Engineer: The target is a bacterial glutaredoxin domain-containing protein.

Target sequence: MTLDWIYHRNGCVTCARAQDFLTRKKVKAATVVDAKKTRIGPDEAVAMARKFDEIYASKGTKLVHLNLKKENVDDDELKKLIIGPSGNLRAPTLQVGKVLLVGFNEESYSKILK

Starting minibinder: DDELKELMKDPGFRREVRRRLVKAKRENGEEEAAAEVEQGPISPEIMLNMLDFAEENHEEFLAIANR

A model of the two together, with the target as the first chain:
């Protein structure tokens, strides 16, 4: 399987966990963006997220699933889920068809990246 | 997260975040990266990694701060 796009930052533990999953499942990425070289700020990150049907945003043990076609989620709520401490889009972030995966969660990755 | 940013000003809290980050990197098999975090000075990049790690484990670190 090939996912469309990854936003990745070296030194990020969550990115390392995600990469380990992708390697174990033999998932490849069409595009890899280095978050240290390319900063995706809050407005650009929200605009990106709005292009997708669904978002899975994980933080710690919590997983938030949003269906943007059925739910009214304002920009501030989206930013709380997708923006990291750098002020830019969280890493890792994966684009898989019409689904956006933000952060790492074994369950959501297994479901979407079968 | 403003709460975690304020807590990161406390040297004791920073040491705990650092220790747990080192442990997480070792569990991932990133021994060289773990040693660099453990032994080196806290560079701006390491501080970002620590804050990112704390944010990703938000509830756990807030519980530690409240002990």

Analyst: All structures and binding effects here are computed, not measured, and could be mistaken.

Engineer: In the binder, Glu45 forms a salt bridge with target Lys36, while Leu51 and Glu55 rest on target Pro85. Quick sanity check on E45K, L51W and E55N: gain, loss, or wash?

Analyst: A large predicted loss, with no reliable placement of the binder. Lysine may repel target Lys36 and tryptophan may crowd target Pro85, but the effects can't be separated. The starting design remains the template.

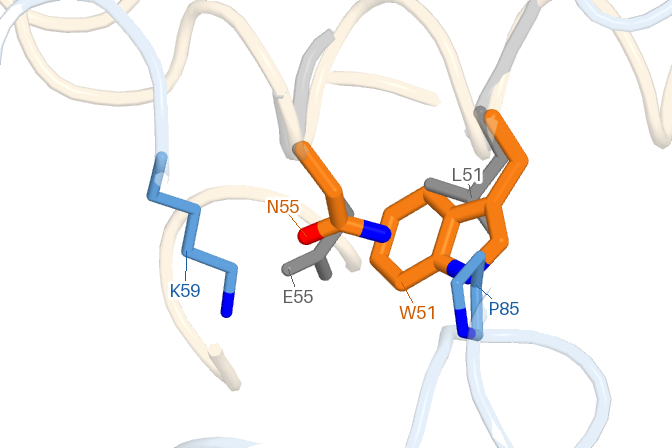
E55N and L51W overlaid on the template's pose near target Lys59 and Pro85, with old side chains gray, new ones orange and target residues blue. Each close-up shows one of several predicted models, with close polar atoms joined by dashes; the discussion ignores those that don't recur across predictions.

Engineer: Next, E45D shortens the acid facing target Lys36, and L48E replaces a leucine touching target Ser86. Is this candidate a weaker or stronger partner?

Analyst: Apparently neither, as modelled, so the template stays. Asp45 keeps the salt bridge, Glu48 pairs with target Arg39, and binder Lys5 reaches target Pro85. The added contacts bring no net benefit.

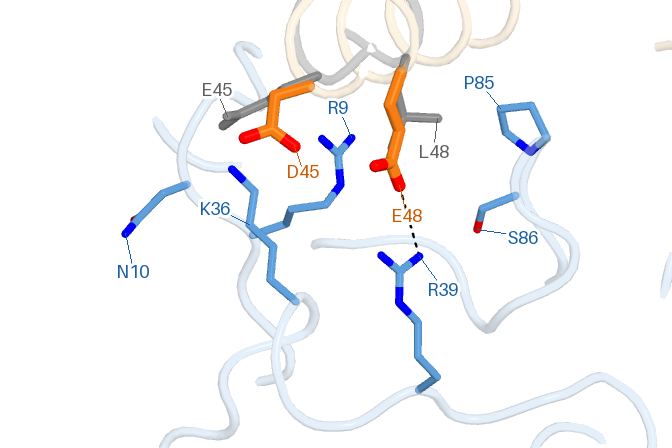
L48E and E45D near target Arg9, Lys36, Arg39 and Ser86.

Engineer: Binder Glu30 grazes target Ala16, Glu55 meets target Pro85, and Glu59 pairs with target Lys62. How do E30F, E55R and E59K affect the thermodynamic favourability of binding?

Analyst: It is predicted to fall sharply, and no dependable pose emerges. Removing acids and adding positive charge probably suits this lysine- and arginine-rich surface poorly.

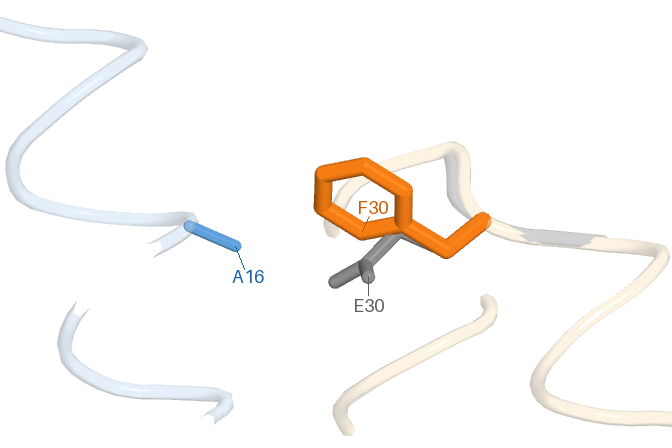
E30F overlaid on the template's pose near target Ala16.

Engineer: Binder Phe53 has no consistent target contact. Glu56 pairs with target Arg90 and hydrogen-bonds to target Gly60, backbone to backbone. Would F53R with E56D bind less well than the template?

Analyst: Yes, far less well in the prediction, with the pose uncertain. Aspartate may fall short of target Arg90, or losing the aromatic ring may unsettle the binder's fold.

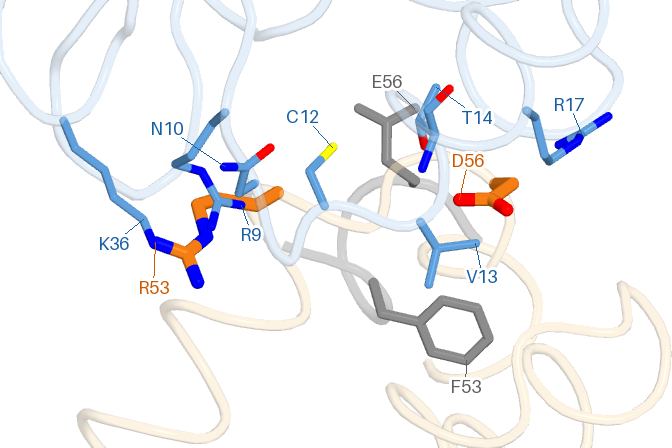
E56D and F53R overlaid on the template's pose, with target Arg9, Val13, Thr14 and Arg17.

Engineer: Binder Lys25 touches target Val13 and hydrogen-bonds to the backbone of target Gly11. Asp52 pairs with target Arg9, and Glu55 lies against target Pro85. K25L, D52E and E55D: gain, loss, or wash?

Analyst: A large predicted gain, and this becomes the template. Leu25 covers target Gly11 and Val13. Glu52 keeps its salt bridge and also reaches target Pro85, while Asp55 holds that proline and adds a salt bridge to target Lys59. Binder Glu56 gains contacts with target Lys59 and Gly60 too. Nonpolar packing and better-placed acids plausibly both help, though no mutation is isolated.

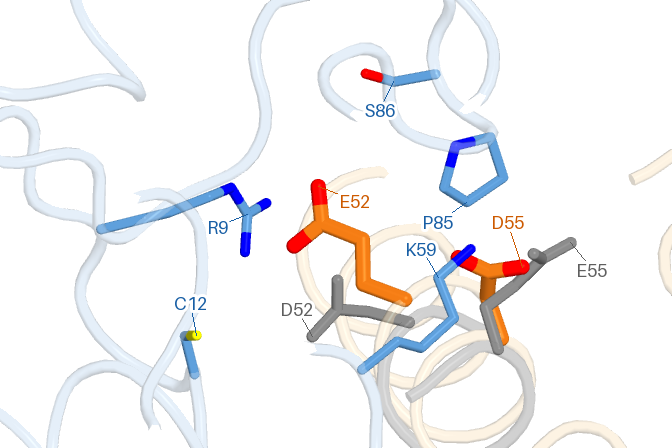
D52E and E55D near target Arg9, Lys59, Pro85 and Ser86.

Engineer: Binder Leu51 and Glu52 both touch target Pro85, and Glu52 pairs with target Arg9. Do L51I and E52S make a weaker or stronger partner?

Analyst: Much weaker, the modelling suggests. The binder sits differently, and neither new residue holds a lasting contact. Serine lacks glutamate's reach and charge, and isoleucine's early branch may fit the proline less well.

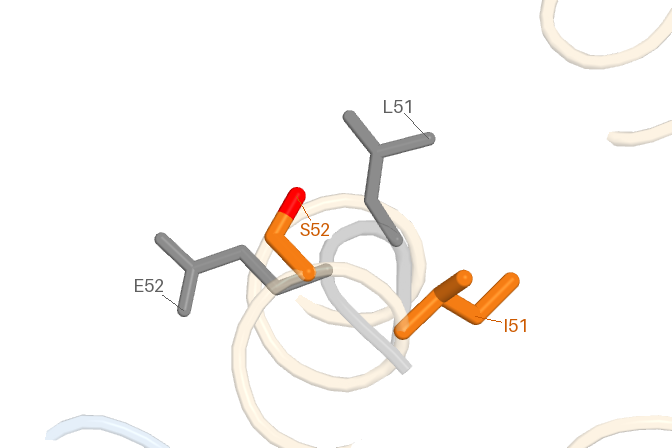
E52S and L51I, with the old binder overlaid on the new pose and no target residue close enough to draw.

Engineer: Binder Glu30 now rests on target Ala16, and Glu45 still pairs with target Lys36. What do E30D and E45D do to the favourability of binding?

Analyst: It is essentially unaffected in the prediction, so the template stands. Asp30 only brushes target Gly11, while Asp45 pairs with both target Lys36 and Arg9. Either both positions tolerate a shorter acid or small effects cancel.

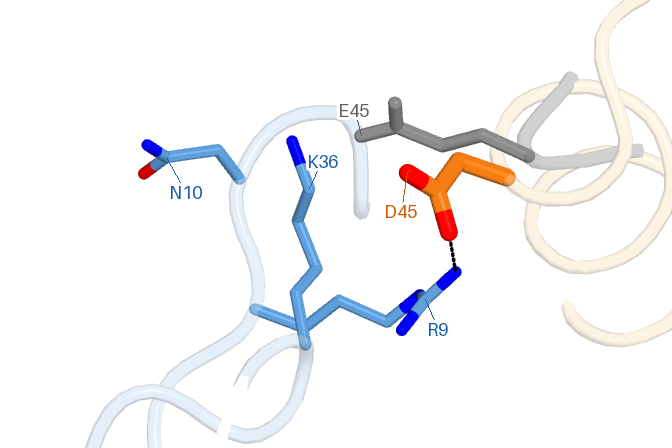
E45D near target Arg9, Asn10 and Lys36.

Engineer: In this template, binder Phe53 lies against target Val13, and Leu51 against target Pro85. Would L51M with F53D bind less well?

Analyst: Yes, it is expected to bind far less well. The pose shifts, and although Met51 still meets the proline, Asp53 hardly reaches the valine. A small charged group is probably a poor substitute for the ring beside that nonpolar side chain.

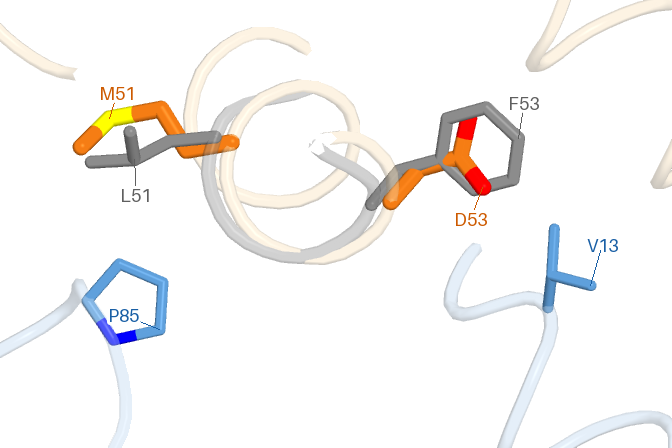
F53D and L51M near target Val13 and Pro85.

Engineer: Binder Lys5 hydrogen-bonds to the backbone of target Pro85, Asn28 skims target Val13, Ala16 and Arg17, and Phe53 contacts that valine. Quick check on K5M, N28D and F53E: gain, loss, or wash?

Analyst: A heavy predicted loss, with no trustworthy pose. Methionine can't donate lysine's side-chain hydrogen bond. Also, charge at binder position 53 has accompanied a steep drop each time, suggesting it needs a hydrophobic residue, although other mutations always come along.

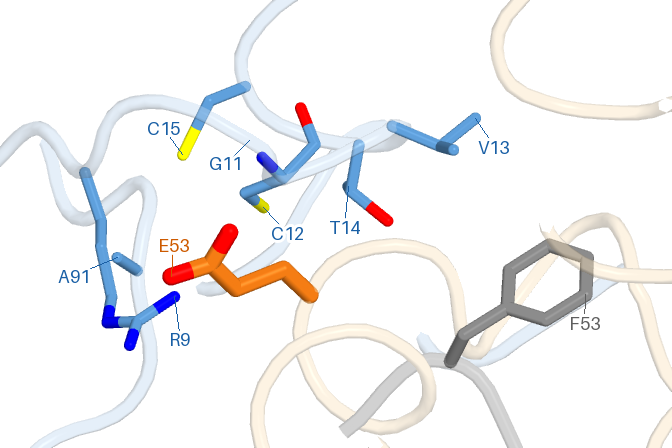
F53E overlaid on the template's pose near target Cys12, Val13 and Thr14.

Engineer: Binder Asn49 hydrogen-bonds to target Arg9 and the Gly11 backbone. Asp55 pairs with target Lys59 and touches Pro85. Is the candidate with N49L and D55Y a weaker or stronger partner?

Analyst: Weaker, by the prediction. Leu49 still touches target Arg9 and Gly11, and Tyr55 the proline, but the hydrogen bonds and salt bridge disappear. Binder His58 gains contact with target Lys59, while Glu56 loses that contact and a hydrogen bond to target Gly60. Packing alone seems not to replace the polar interactions.

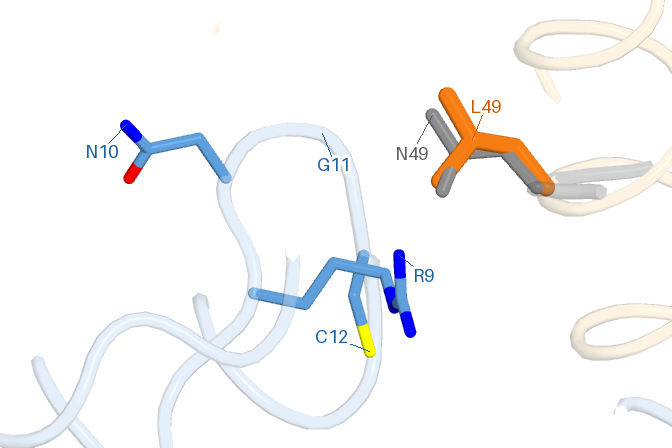
N49L near target Arg9, Asn10, Gly11 and Cys12.

Engineer: Binder Leu48 sits against target Arg9 and Ser86, and His58 has no persistent contact. How do L48E and H58R affect the favourability of binding?

Analyst: It is predicted to go up, making this the template. Glu48 forms salt bridges with target Arg9 and Arg39. Binder Glu52 trades its own bridge to that Arg9 for hydrogen bonds to target Ser86, and binder Asn49 loses its bond to target Gly11. Arg58 makes no stable contact, so the acid between the arginines is the likelier cause. That remains unproven, since L48E with E45D was neutral on the starting design.

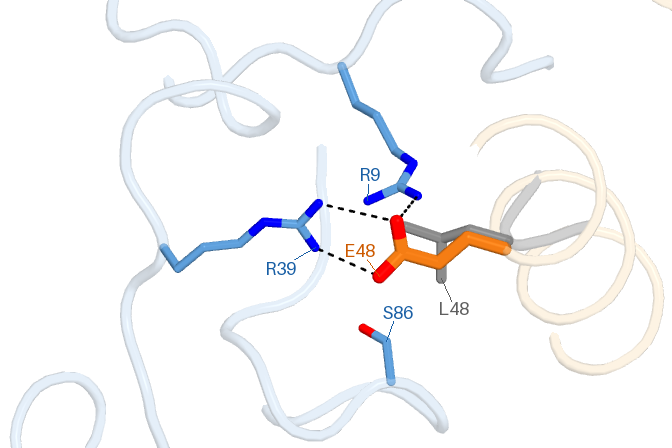
L48E near target Arg9, Arg39 and Ser86.

Engineer: Binder Glu45 pairs with target Lys36. Glu56 touches target Thr14 and Lys59, hydrogen-bonds to Gly60 and pairs with Arg90. Would E45K with E56S bind less well than the template?

Analyst: Yes, much less well as computed, and the binder finds no convincing position. Serine can't form the salt bridge to target Arg90, and lysine again sets like charges face to face. Either could be responsible.

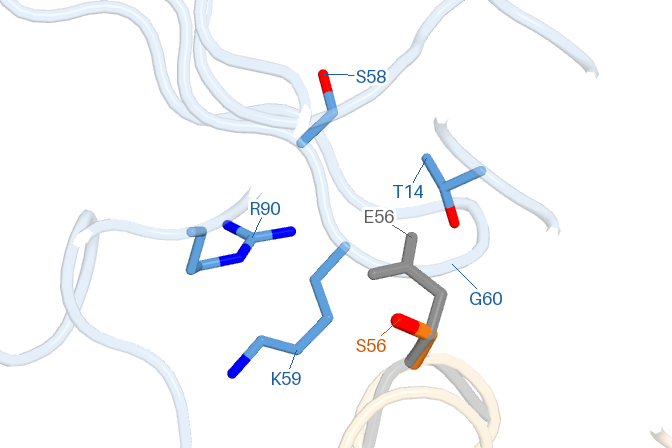
E56S overlaid on the template's pose near target Thr14, Lys59, Gly60 and Arg90.

Engineer: Binder Lys5 bonds to the backbone of target Pro85, while Glu45 and Asp55 pair with target Lys36 and Lys59, respectively. K5V, E45W and D55I: gain, loss, or wash?

Analyst: A large predicted loss. Trp45 spreads over target Arg9, Ala35, Lys36 and Arg39 and bonds to the Asn10 backbone, but Val5 loses contact and Ile55 keeps only the proline. Binder Glu52 also releases target Ser86. The lost polar interactions likely outweigh the extra surface covered.

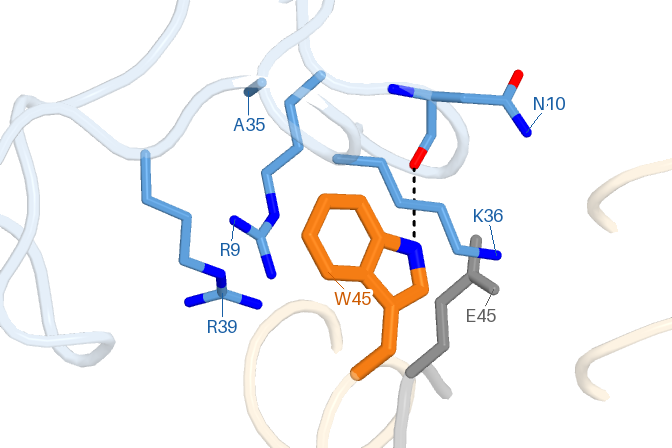
E45W near target Arg9, Asn10, Ala35, Lys36 and Arg39.

Engineer: Binder Asp2 just brushes target Pro85, and Leu25 covers target Gly11 and Val13. Do D2I and L25E give a weaker or stronger partner?

Analyst: Far weaker, it appears from the model. Ile2 has no regular contact. Glu25 touches target Val13 and bonds to its backbone, but the pose shifts and binder Ala24 and Phe53 both leave that valine. A charge probably disrupts this hydrophobic cluster.

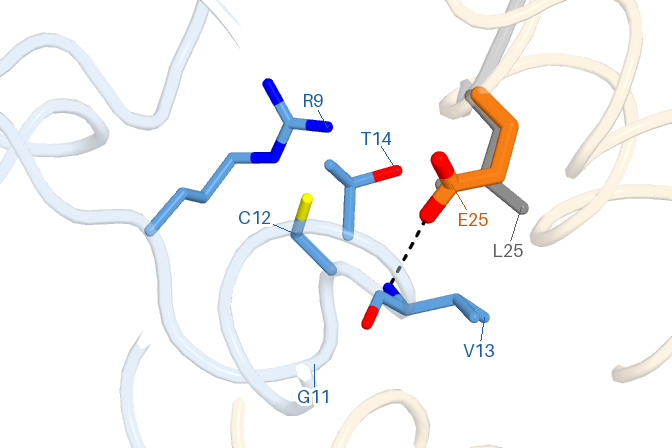
L25E near target Gly11, Cys12 and Val13, with the old binder overlaid on the new pose.

Engineer: Take D2E, again at that light contact with target Pro85, plus E45I, at the salt bridge to target Lys36. How is the favourability of binding affected?

Analyst: It is predicted to stay about level, so the template is kept. Glu2 has no firm contact, and Ile45 rests on target Lys36 without a salt bridge. Binder Asp1 takes over from Lys5 at target Pro85, Asn49 regains its bond to target Gly11, and Glu52 loses those to target Ser86. The salt bridge looks dispensable, at least with these adjustments.

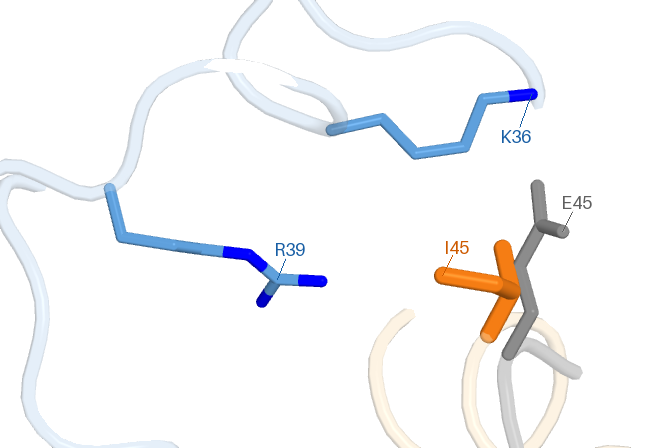
E45I near target Lys36 and Arg39.

Engineer: Binder Glu45 pairs with target Lys36, Asn49 hydrogen-bonds to target Arg9 and Asn10, and Glu52 contacts target Pro85 and Ser86. Would E45D, N49Q and E52D bind less well than the template?

Analyst: Yes, far less well by the prediction, and in a different pose. Asp45 moves to target Gly60 and Thr61, Gln49 only skims that glycine, and Asp52 lands by target Arg9, Cys12, Val13 and Thr14. E45D was tolerated earlier, so the altered side-chain lengths at binder positions 49 and 52 are likelier causes.

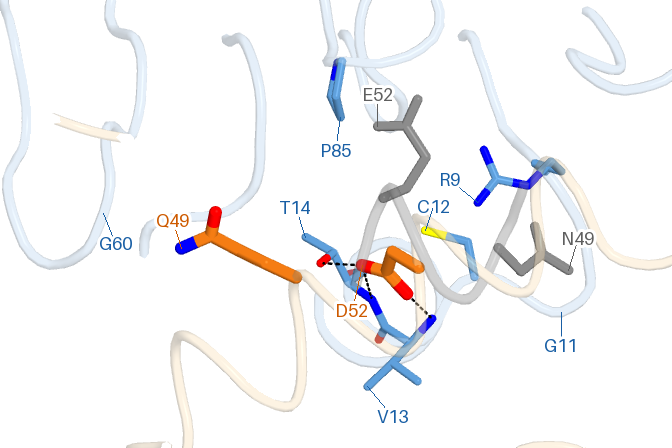
E52D and N49Q with target Arg9, Cys12, Val13, Thr14 and Gly60.

Engineer: Which design comes out best overall?

Analyst: The template carrying K25L, L48E, D52E, E55D and H58R. It is predicted to bind far better than the start, with a confidently modelled interface.

Final sequence: DDELKELMKDPGFRREVRRRLVKALRENGEEEAAAEVEQGPISPEIMENMLEFADENREEFLAIANR

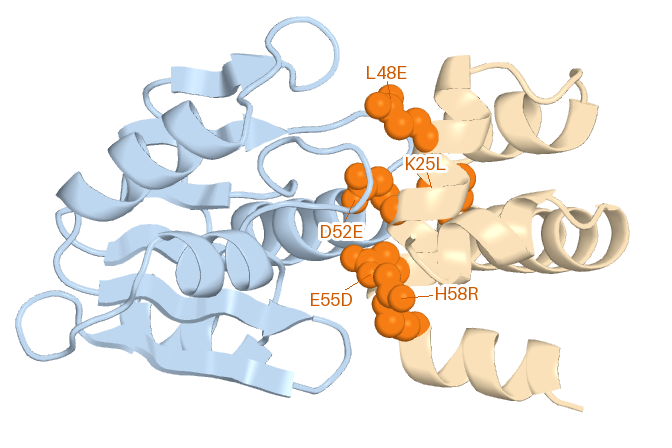
The final complex, with the target pale blue, the binder pale orange and the side chains changed from the start as orange spheres.

Engineer: What does this target want from a binder?

Analyst: The predictions favor an acidic helix with well-matched side-chain lengths: binder Glu48 between target Arg9 and Arg39, Glu52 at target Pro85 and Ser86, Asp55 at target Lys59, and Glu56 at target Gly60 and Arg90. Binder Glu59 adds a salt bridge to target Lys62, and Asn49 supplies hydrogen bonds around target Arg9. They also favor nonpolar cover, with binder Ala24, Leu25 and Phe53 around target Val13, and Leu51 on target Pro85. Binder position 45 is more forgiving, accepting either acid or isoleucine.

They disfavor positive charge facing the target's lysines, charge in the cluster around its Val13, shorter side chains at binder positions 52 and 56, and hydrophobic replacements for binder Asn49 and Asp55. Since mutations always come in groups, each preference is an inference.